# Fitting a nanobody to a bacterial XRE family transcriptional regulator

A surface that mixes nonpolar and charged side chains poses a chemical problem: a binder must displace water from the former without leaving the latter buried and unpaired. The largely helical site on this bacterial XRE family transcriptional regulator was such a surface.

Target sequence: MPELPKHTVSSGNVFADMGLPDAEELLAKADLAIQISCIIEERELTQAEAAELLRIDQPKVSALVRGRLEGFSIERLTRFLNALGQDVEIVVRPKPRSERHGRTRVISRRRSAPAARAS

Starting nanobody sequence: EVQLLESGGGEVQPGGSLRLSCAASGFIFGLYWMSWYRQAPGKQREWVSTIRQTGKTNYAESVKGRFTISRDNAKNTLYLQMSSLRAEDTAVYYCAKIDYGLGIGIVTEDDVDYWGQGTLVTVKP

In silico complex, binder last:
């Protein structure tokens, strides 16, 4: 049996894997940024059009879609989603018993499974 | 550090199937378009398929209907399901991270930010 090559096993959080501080917050921002990026593309907005709609300059749109998220708060990212016609729901529930403390995470429901493949 | 590690290549009979995987790390996988390219011996590297962050897919005409690109953003993994394989599909297959964000035009090899090492697919005669 051939031995599988070794590779870095992700903790599930790319920012923690990179040793960055505030990795949980950054992951939440990334999940919001992904949703913003998807909506901008689905609406076929240019970065200039997105900048106008979000009321930020074009370099900030570029930073956002490239994952340079330290300059964006979670609050601001949720307001970008609102401007793009999305409701943002905040759901608080008890932590799993296996966890020592609660965590903040973002759950996306934007995608449904594609229909069976057609040629 | 960005890493792209392909796997799943091997030898297969004509008409057979293989599933290629590309494990990605070091970047926010879900923000980027990802592509598969391939290079047959003595030929130029050619585009095979692209999947956008939205999940939208595009295929080279030579593979349309036979290959399916997909991604699992939770696992940071890109896939290529290949079926009805032919001798002309024999090549080294490369995973590619595309550097462009929203609003770019046609994606070319110059837009590839990082390449994987490649995985060999051989379709036997």
């Amino acid at each position: 049996m051939p031995e599988l090559p070794k590779h870095t096993v992700s903790s599930g959080n790319v920012f923690a894997d990179m040793g960055l501080p505030d990795a949980e917050e950054l992951l939440a921002k990334a999940d919001l940024a992904i949703q913003i990026s998807c909506i901008i593309e689905e609406r076929e907005l240019t970065q200039a059009e997105a900048a106008e709609l979000l009321r930020i300059d074009q370099p900030k749109v570029s930073a956002l879609v490239r994952g340079r998220l330290e300059g964006f708060s979670i609050e601001r990212l949720t307001r970008f989603l609102n401007a793009l016609g999305q409701d943002v729901e905040i759901v608080v529930r008890p932590k799993p018993r296996s966890e020592r403390h609660g965590r903040t995470r973002v759950i996306s429901r934007r995608r449904s499974a594609p229909a069976a493949r057609a040629s | 550090e960005v890493q792209l590690l392909e796997s799943g290549g091997g030898e297969v009979q004509p008409g057979g199937s293989l599933r290629l995987s590309c494990a990605a790390s070091g970047f926010i996988f879900g923000l980027y378009w990802m592509s598969w390219y391939r290079q047959a011996p003595g030929k130029q590297r050619e585009w095979v398929s692209t999947i956008r962050q939205t999940g939208k897919t595009n295929y080279a005409e030579s593979v349309k209907g036979r290959f399916t690109i997909s991604r699992d953003n939770a696992k940071n993994t890109l896939y290529l399901q290949m079926s009805s394989l032919r001798a002309e599909d024999t090549a080294v297959y490369y995973c590619a991270k595309i550097d462009y964000g929203l609003g770019i035009g046609i994606v070319t090899e110059d837009d590839v930010d990082y390449w994987g090492q490649g995985t060999l697919v051989t379709v036997k005669p």

Residues were numbered sequentially along each chain, not by an antibody scheme. All structures and binding changes came from calculation, and none was checked by experiment.

In the starting model, Ile28 and Leu31 in the binder's first complementarity-determining region (CDR1) and Leu102 in CDR3 covered nonpolar surface. Binder Tyr32 hydrogen-bonded to the backbone of target Arg66, while binder Trp33, Arg52, Gln53 and Thr54 gathered around target Glu41. Each trial edited the working design, meaning the best nanobody so far, and was compared with it.

## Trial 1: G26A

G26A in CDR1 left predicted binding essentially unchanged. Like glycine, alanine only grazed target Val14 and Met18, so its added methyl group apparently found little to bury. The edit was not kept.

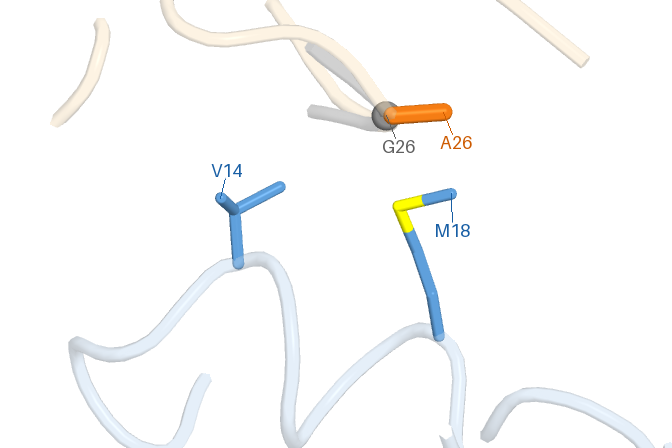
G26A beside target Val14 and Met18, with the old side chain in gray, the new in orange and target residues in blue. Each close-up shows one of several predicted models, with close polar atoms joined by dashes; the discussion ignores those that don't recur across predictions.

## Trial 2: L31Y

With L31Y in CDR1, predicted binding was reduced, and leucine stayed. Leu31 had rested against target Ile34 and Val65, whereas the variant could not be placed reliably. A larger ring with a polar tip may have suited this nonpolar spot poorly.

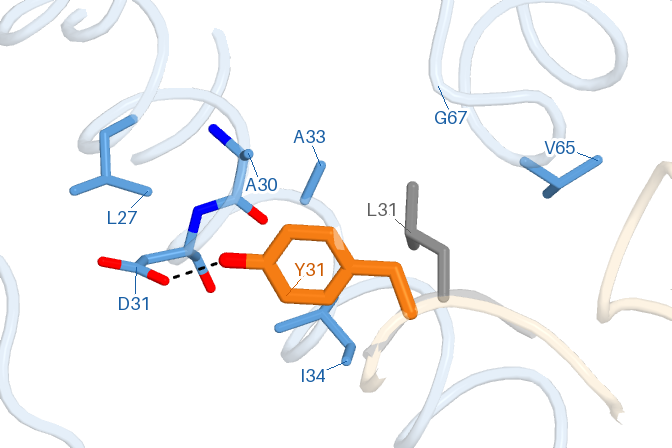
L31Y with target residues including Ala30, Ile34 and Val65.

## Trial 3: R52H

The CDR2 edit R52H was strongly disfavored by the calculation and was dropped. Arg52 had formed a salt bridge with target Glu41, and the variant gave no dependable model of the complex. Histidine, shorter and mostly uncharged at neutral pH, was probably a poor partner for the carboxylate.

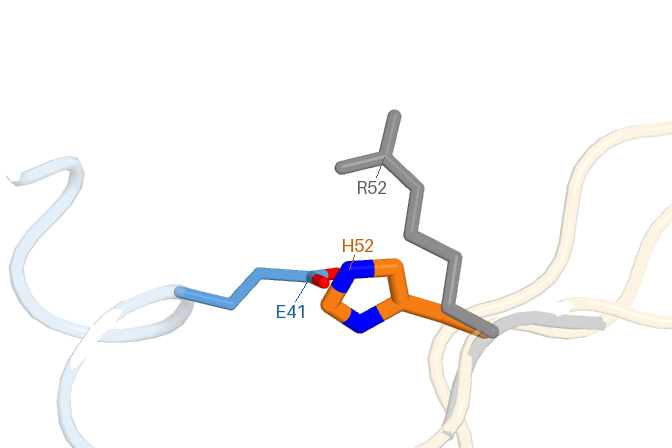
R52H near target Glu41, with the variant overlaid on the earlier design's pose.

## Trial 4: R52K

R52K improved predicted binding and entered the working design. Lysine preserved both the packing and the salt bridge with target Glu41. Binder Trp33 and Gln53 lost their hydrogen bonds to that glutamate, although Gln53 now lay against it. Retaining a positive charge plausibly made the edit tolerable, but the contacts did not explain the gain.

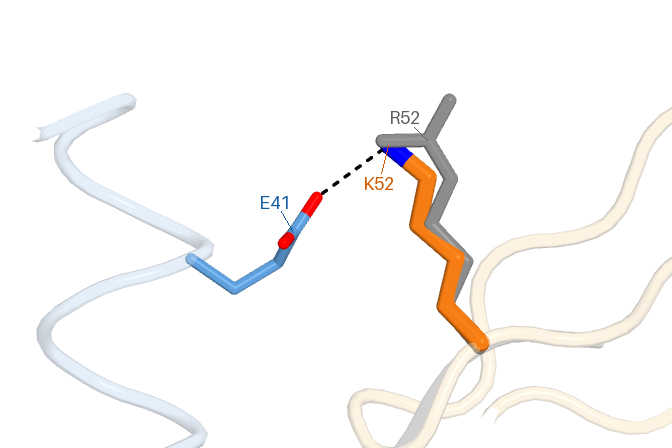
R52K beside target Glu41.

## Trial 5: L31W+K52D

The L31W+K52D variant was predicted to bind much more weakly and was discarded. No trustworthy pose emerged. Tryptophan may have crowded leucine's place on target Ile34 and Val65, and aspartate may have repelled target Glu41, lysine's former partner. The two effects could not be separated.

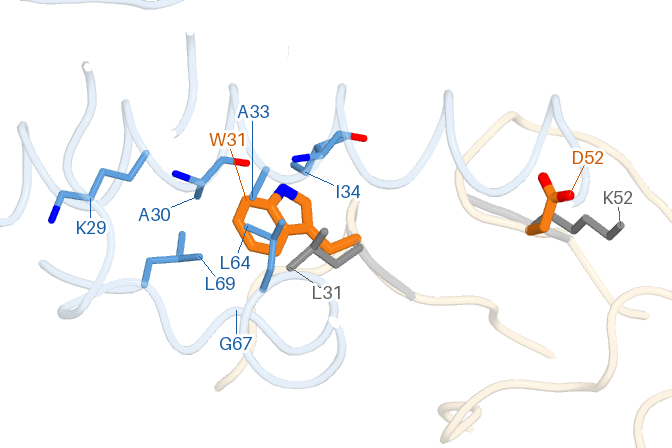
L31W+K52D overlaid on the earlier design's pose, with target residues including Ala30, Ile34 and Leu64.

## Trial 6: F27L+D99N

F27L+D99N was predicted to be harmful, and neither edit was retained. In CDR1, leucine brushed target Val14 as lightly as phenylalanine had. In CDR3, asparagine replaced the salt bridge from Asp99 to target Arg66 with a hydrogen bond. The lost charge pairing was a possible cause, though not an isolated one, and new contacts by binder Leu31 and Leu102 did not compensate.

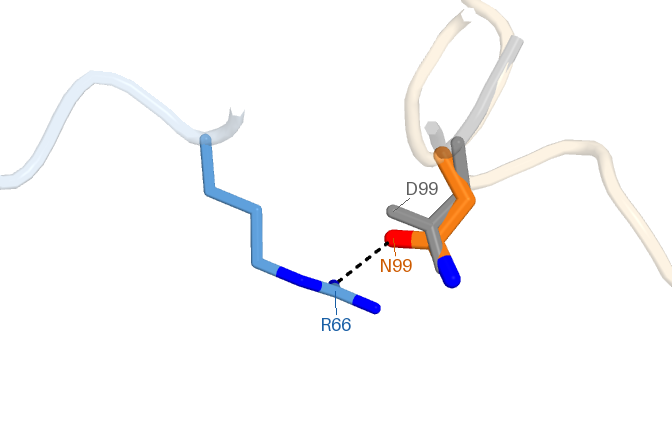
D99N beside target Arg66.

## Trial 7: Q53R+G101P

Predicted binding was about the same with Q53R+G101P, so the working design stood. In CDR2, Arg53 exchanged glutamine's hydrogen bonding with target Ser37 for a salt bridge to target Glu41, while binder Lys52 lost its own. In CDR3, Pro101 leaned on target Arg66, whereas glycine had skimmed target Glu41.

The binder shifted, its Trp33 and Thr54 gained hydrogen bonds to that glutamate, and its Tyr100 left target Val65. Gains and losses may have cancelled.

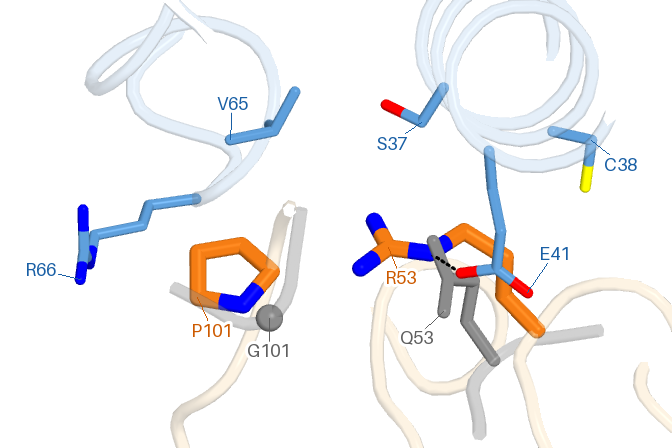
Q53R+G101P with target Ser37, Cys38, Glu41, Val65 and Arg66.

## Trial 8: W33R

W33R in CDR1 reduced predicted binding and was set aside. Tryptophan had lain against target Glu41, but arginine hardly reached it despite its complementary charge. The binder moved, and its Gln53 lost packing against target Cys38 and Glu41. The broad indole ring probably gave support that a flexible side chain could not.

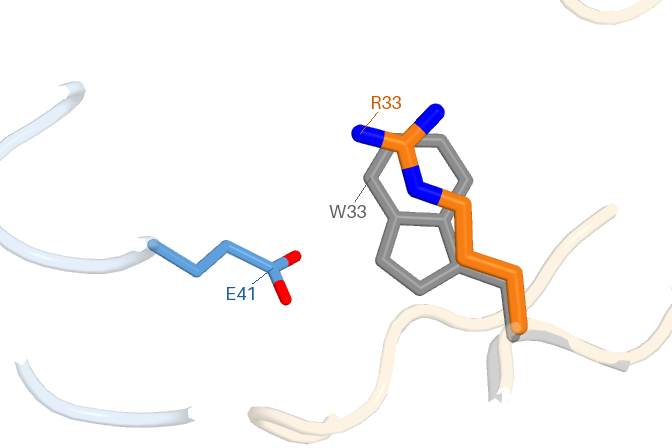
W33R near target Glu41.

## Trial 9: Y32F+I104R

The calculation favored Y32F+I104R, and both edits were carried forward. In CDR1, Phe32 stayed against target Arg66 but lacked the hydroxyl for tyrosine's hydrogen bond to its backbone. Position 104 in CDR3 made no persistent target contact as either isoleucine or arginine. The hydrogen bond thus seemed dispensable, but the contacts did not show why the pair helped or which edit was responsible.

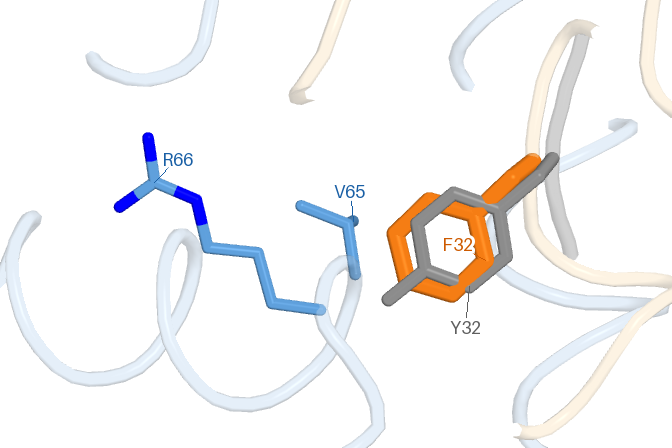
Y32F beside target Val65 and Arg66.

## Trial 10: D99T+Y100E

D99T+Y100E in CDR3 was predicted to be harmless but no better, and was not adopted. Thr99 gave up aspartate's salt bridge to target Arg66, while Glu100 formed one in place of tyrosine's contact with target Val65. The acidic partner for this arginine could apparently sit at either position.

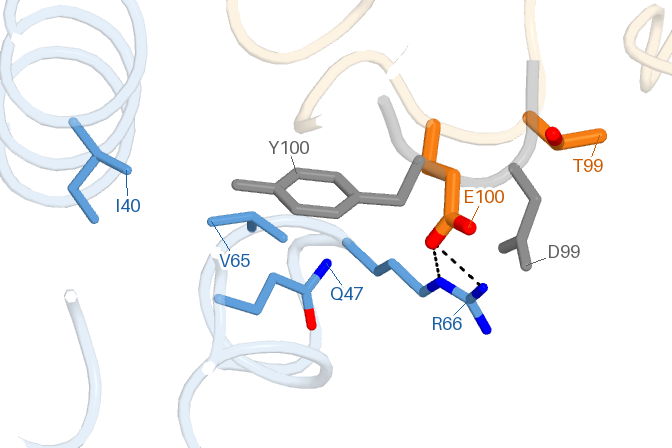
D99T+Y100E with target Ile40, Gln47, Val65 and Arg66.

## Trial 11: Q53R+Y100I

The Q53R+Y100I variant was predicted to bind more tightly and became the working design. Arg53 lost glutamine's hydrogen bonding to target Ser37, but lay along target Ser37, Cys38 and Glu41 and took over the salt bridge from binder Lys52. Binder Trp33 and Thr54 gained hydrogen bonds to the same glutamate. Ile100 lacked tyrosine's contact with target Val65 and only brushed target Arg66.

The richer polar network may have helped. However, it had also appeared in trial 7 without a net gain, so Q53R alone could not be credited.

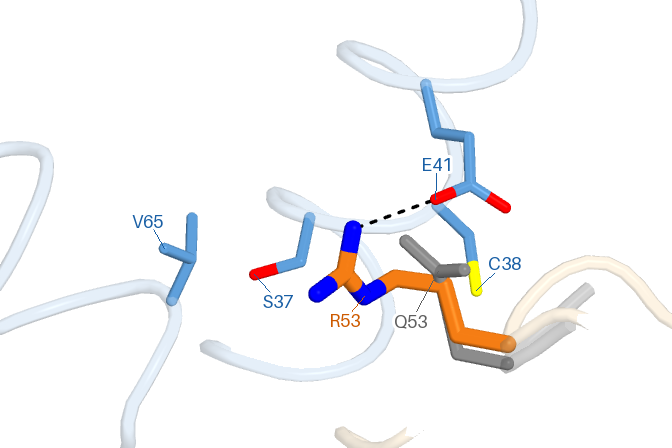
Q53R with target Ser37, Cys38, Glu41 and Val65.

## Trial 12: I28T+R53T

I28T+R53T sharply reduced predicted binding and was rejected. Ile28 had nestled among target Phe15, Ala30, Ile34 and Gly67, of which the smaller, polar threonine retained only Ile34. Thr53 offered target Glu41 a hydrogen bond instead of a salt bridge. Lost nonpolar burial, lost charge pairing or both could have been responsible.

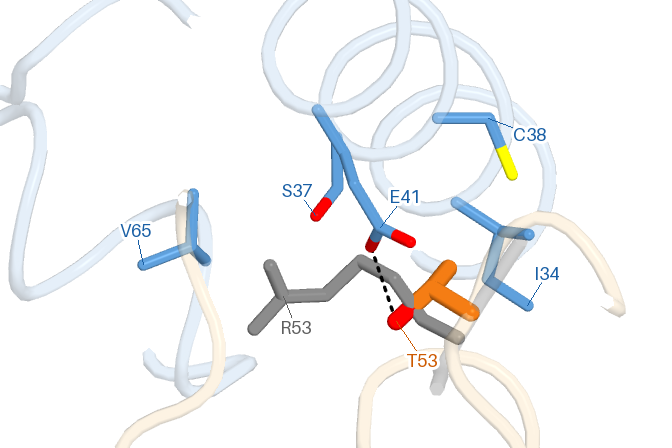
R53T with target residues including Ser37, Cys38 and Glu41.

## Trial 13: R53H+T54M

The CDR2 pair R53H+T54M was predicted to be very harmful and was not kept. The pose changed, and histidine merely skirted target Ser37, Cys38 and Glu41, with no salt bridge. Met54 still met target Cys38 but lost threonine's contacts with target Glu41 and Glu42, hydrogen bonds included. Together the edits appeared to dismantle much of the polar network.

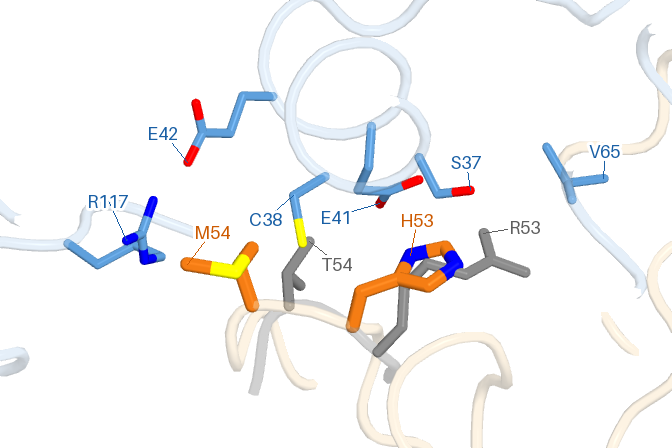
R53H+T54M with target residues including Ser37, Cys38, Glu41 and Glu42.

## Trial 14: F32Q+R53F

Predicted binding fell steeply with F32Q+R53F, which was discarded. Phe32 had rested on target Arg66, and Arg53 had paired with target Glu41. Removing the ring from one and the charge from the other may have loosened both contacts, but the variant's placement was too uncertain to tell.

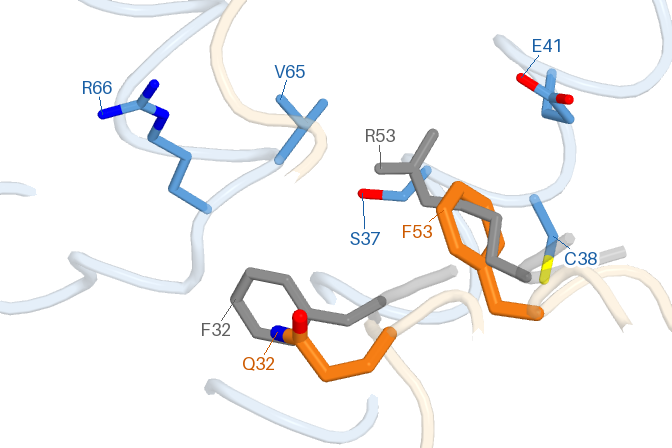
F32Q+R53F with target residues including Glu41 and Arg66.

## Trial 15: F27L+I28S

The calculation strongly disfavored F27L+I28S in CDR1, leaving the working design as it was. Serine made only glancing contact with the patch that Ile28 had filled. As the binder shifted, its residue 27 moved from the edge of target Val14 onto target Leu26, and its Phe32 left target Arg66. As in trial 12, a small polar residue at position 28 was a likely liability, though never tested alone.

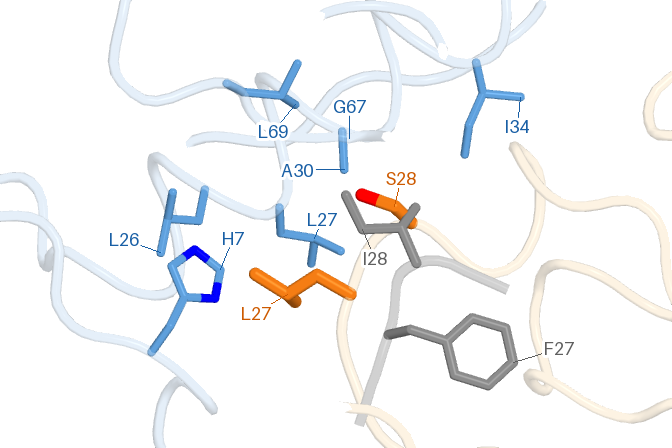
F27L+I28S with target residues including Leu26, Ala30, Ile34 and Gly67.

## Trial 16: T54K+D99Q

With T54K+D99Q, the nanobody was predicted to bind far more weakly, and both edits were dropped. Lys54 gained a salt bridge to target Glu42 and kept the backbone hydrogen bond to target Glu41, but lost threonine's side-chain bond and packing there. Binder Trp33 also lost its packing on Glu41. Gln99 touched target Arg66 without aspartate's charge pairing. The new salt bridge evidently did not repay these losses.

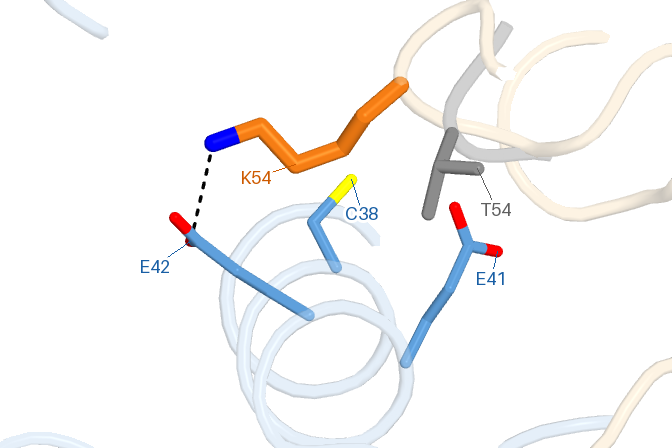
T54K beside target Cys38, Glu41 and Glu42.

## Trial 17: L31F+L102N

L31F+L102N greatly reduced predicted binding and was not retained. Phe31 spread beyond leucine's footprint onto target Ala33, Arg66 and Gly67, but the pose moved, separating binder Ile28 from target Ile34 and breaking a hydrogen bond from binder Thr54 to target Glu41. Leu102 had covered target Ile40, Gln47 and Val65, whereas asparagine scarcely reached Gln47. Crowding at one position and lost burial at the other were both plausible causes.

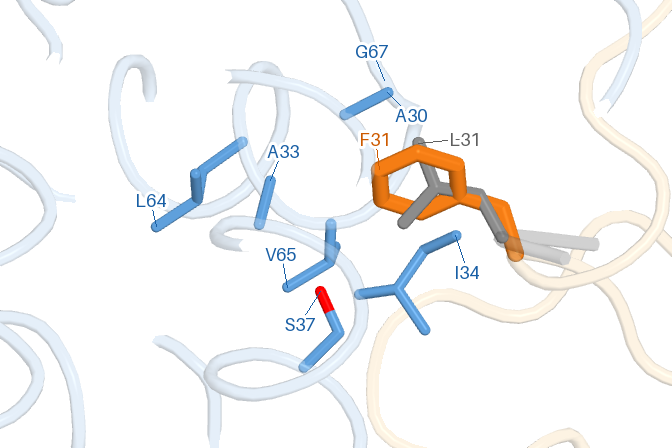
L31F with target residues including Ala33, Ile34, Val65 and Gly67.

## Trial 18: F32Y+T54V

F32Y+T54V was disfavored by the calculation and was not adopted. Tyr32 regained its hydrogen bond to the backbone of target Arg66. Valine, shaped like threonine, kept the packing and backbone hydrogen bond at position 54 but had no hydroxyl for target Glu41. Binder Lys52 and Arg53 also lost some packing, although Arg53 gained a backbone hydrogen bond. The missing hydroxyl may have mattered, but so may reversing Y32F.

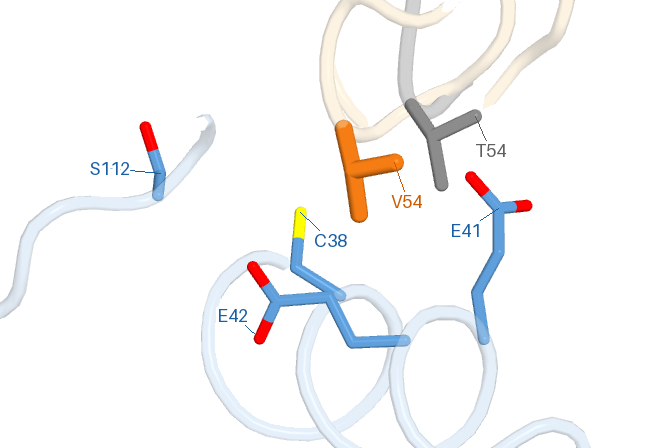
T54V with target residues including Cys38, Glu41 and Glu42.

## The final design

The best design overall came from trial 11. It carried Y32F+R52K+Q53R+Y100I+I104R, had a confidently modelled interface and was predicted to bind far more tightly than the starting nanobody.

Final sequence: EVQLLESGGGEVQPGGSLRLSCAASGFIFGLFWMSWYRQAPGKQREWVSTIKRTGKTNYAESVKGRFTISRDNAKNTLYLQMSSLRAEDTAVYYCAKIDIGLGRGIVTEDDVDYWGQGTLVTVKP

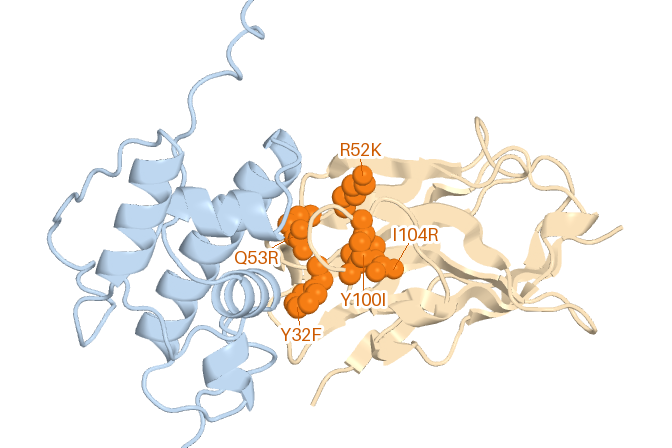
The final complex, with the target in pale blue, the binder in pale orange and side chains that differ from the start as orange spheres.

## What this target wanted from a binder

On the nonpolar surface, the predictions favored aliphatic binder side chains: Ile28 against target Phe15, Ala30 and Ile34, Leu31 against target Ile34 and Val65, and Leu102 against target Ile40 and Val65. At target Arg66, they favored the ring of binder Phe32 and a nearby acid, supplied by binder Asp99.

Around target Glu41, the favored binder combined a large aromatic hydrogen-bond donor (Trp33), long basic side chains (Lys52 and Arg53) and a small hydroxyl-bearing residue (Thr54). Its Ile100 and Arg104 had no clear role at the interface.

The predictions argued against aromatic residues at binder position 31, small polar residues at 28 or 102, arginine at 33, and removing the charges at 52 and 53 or the hydroxyl at 54, although most of this evidence came from paired edits. An added salt bridge or a larger side chain brought no predicted benefit in variants that disturbed these core contacts.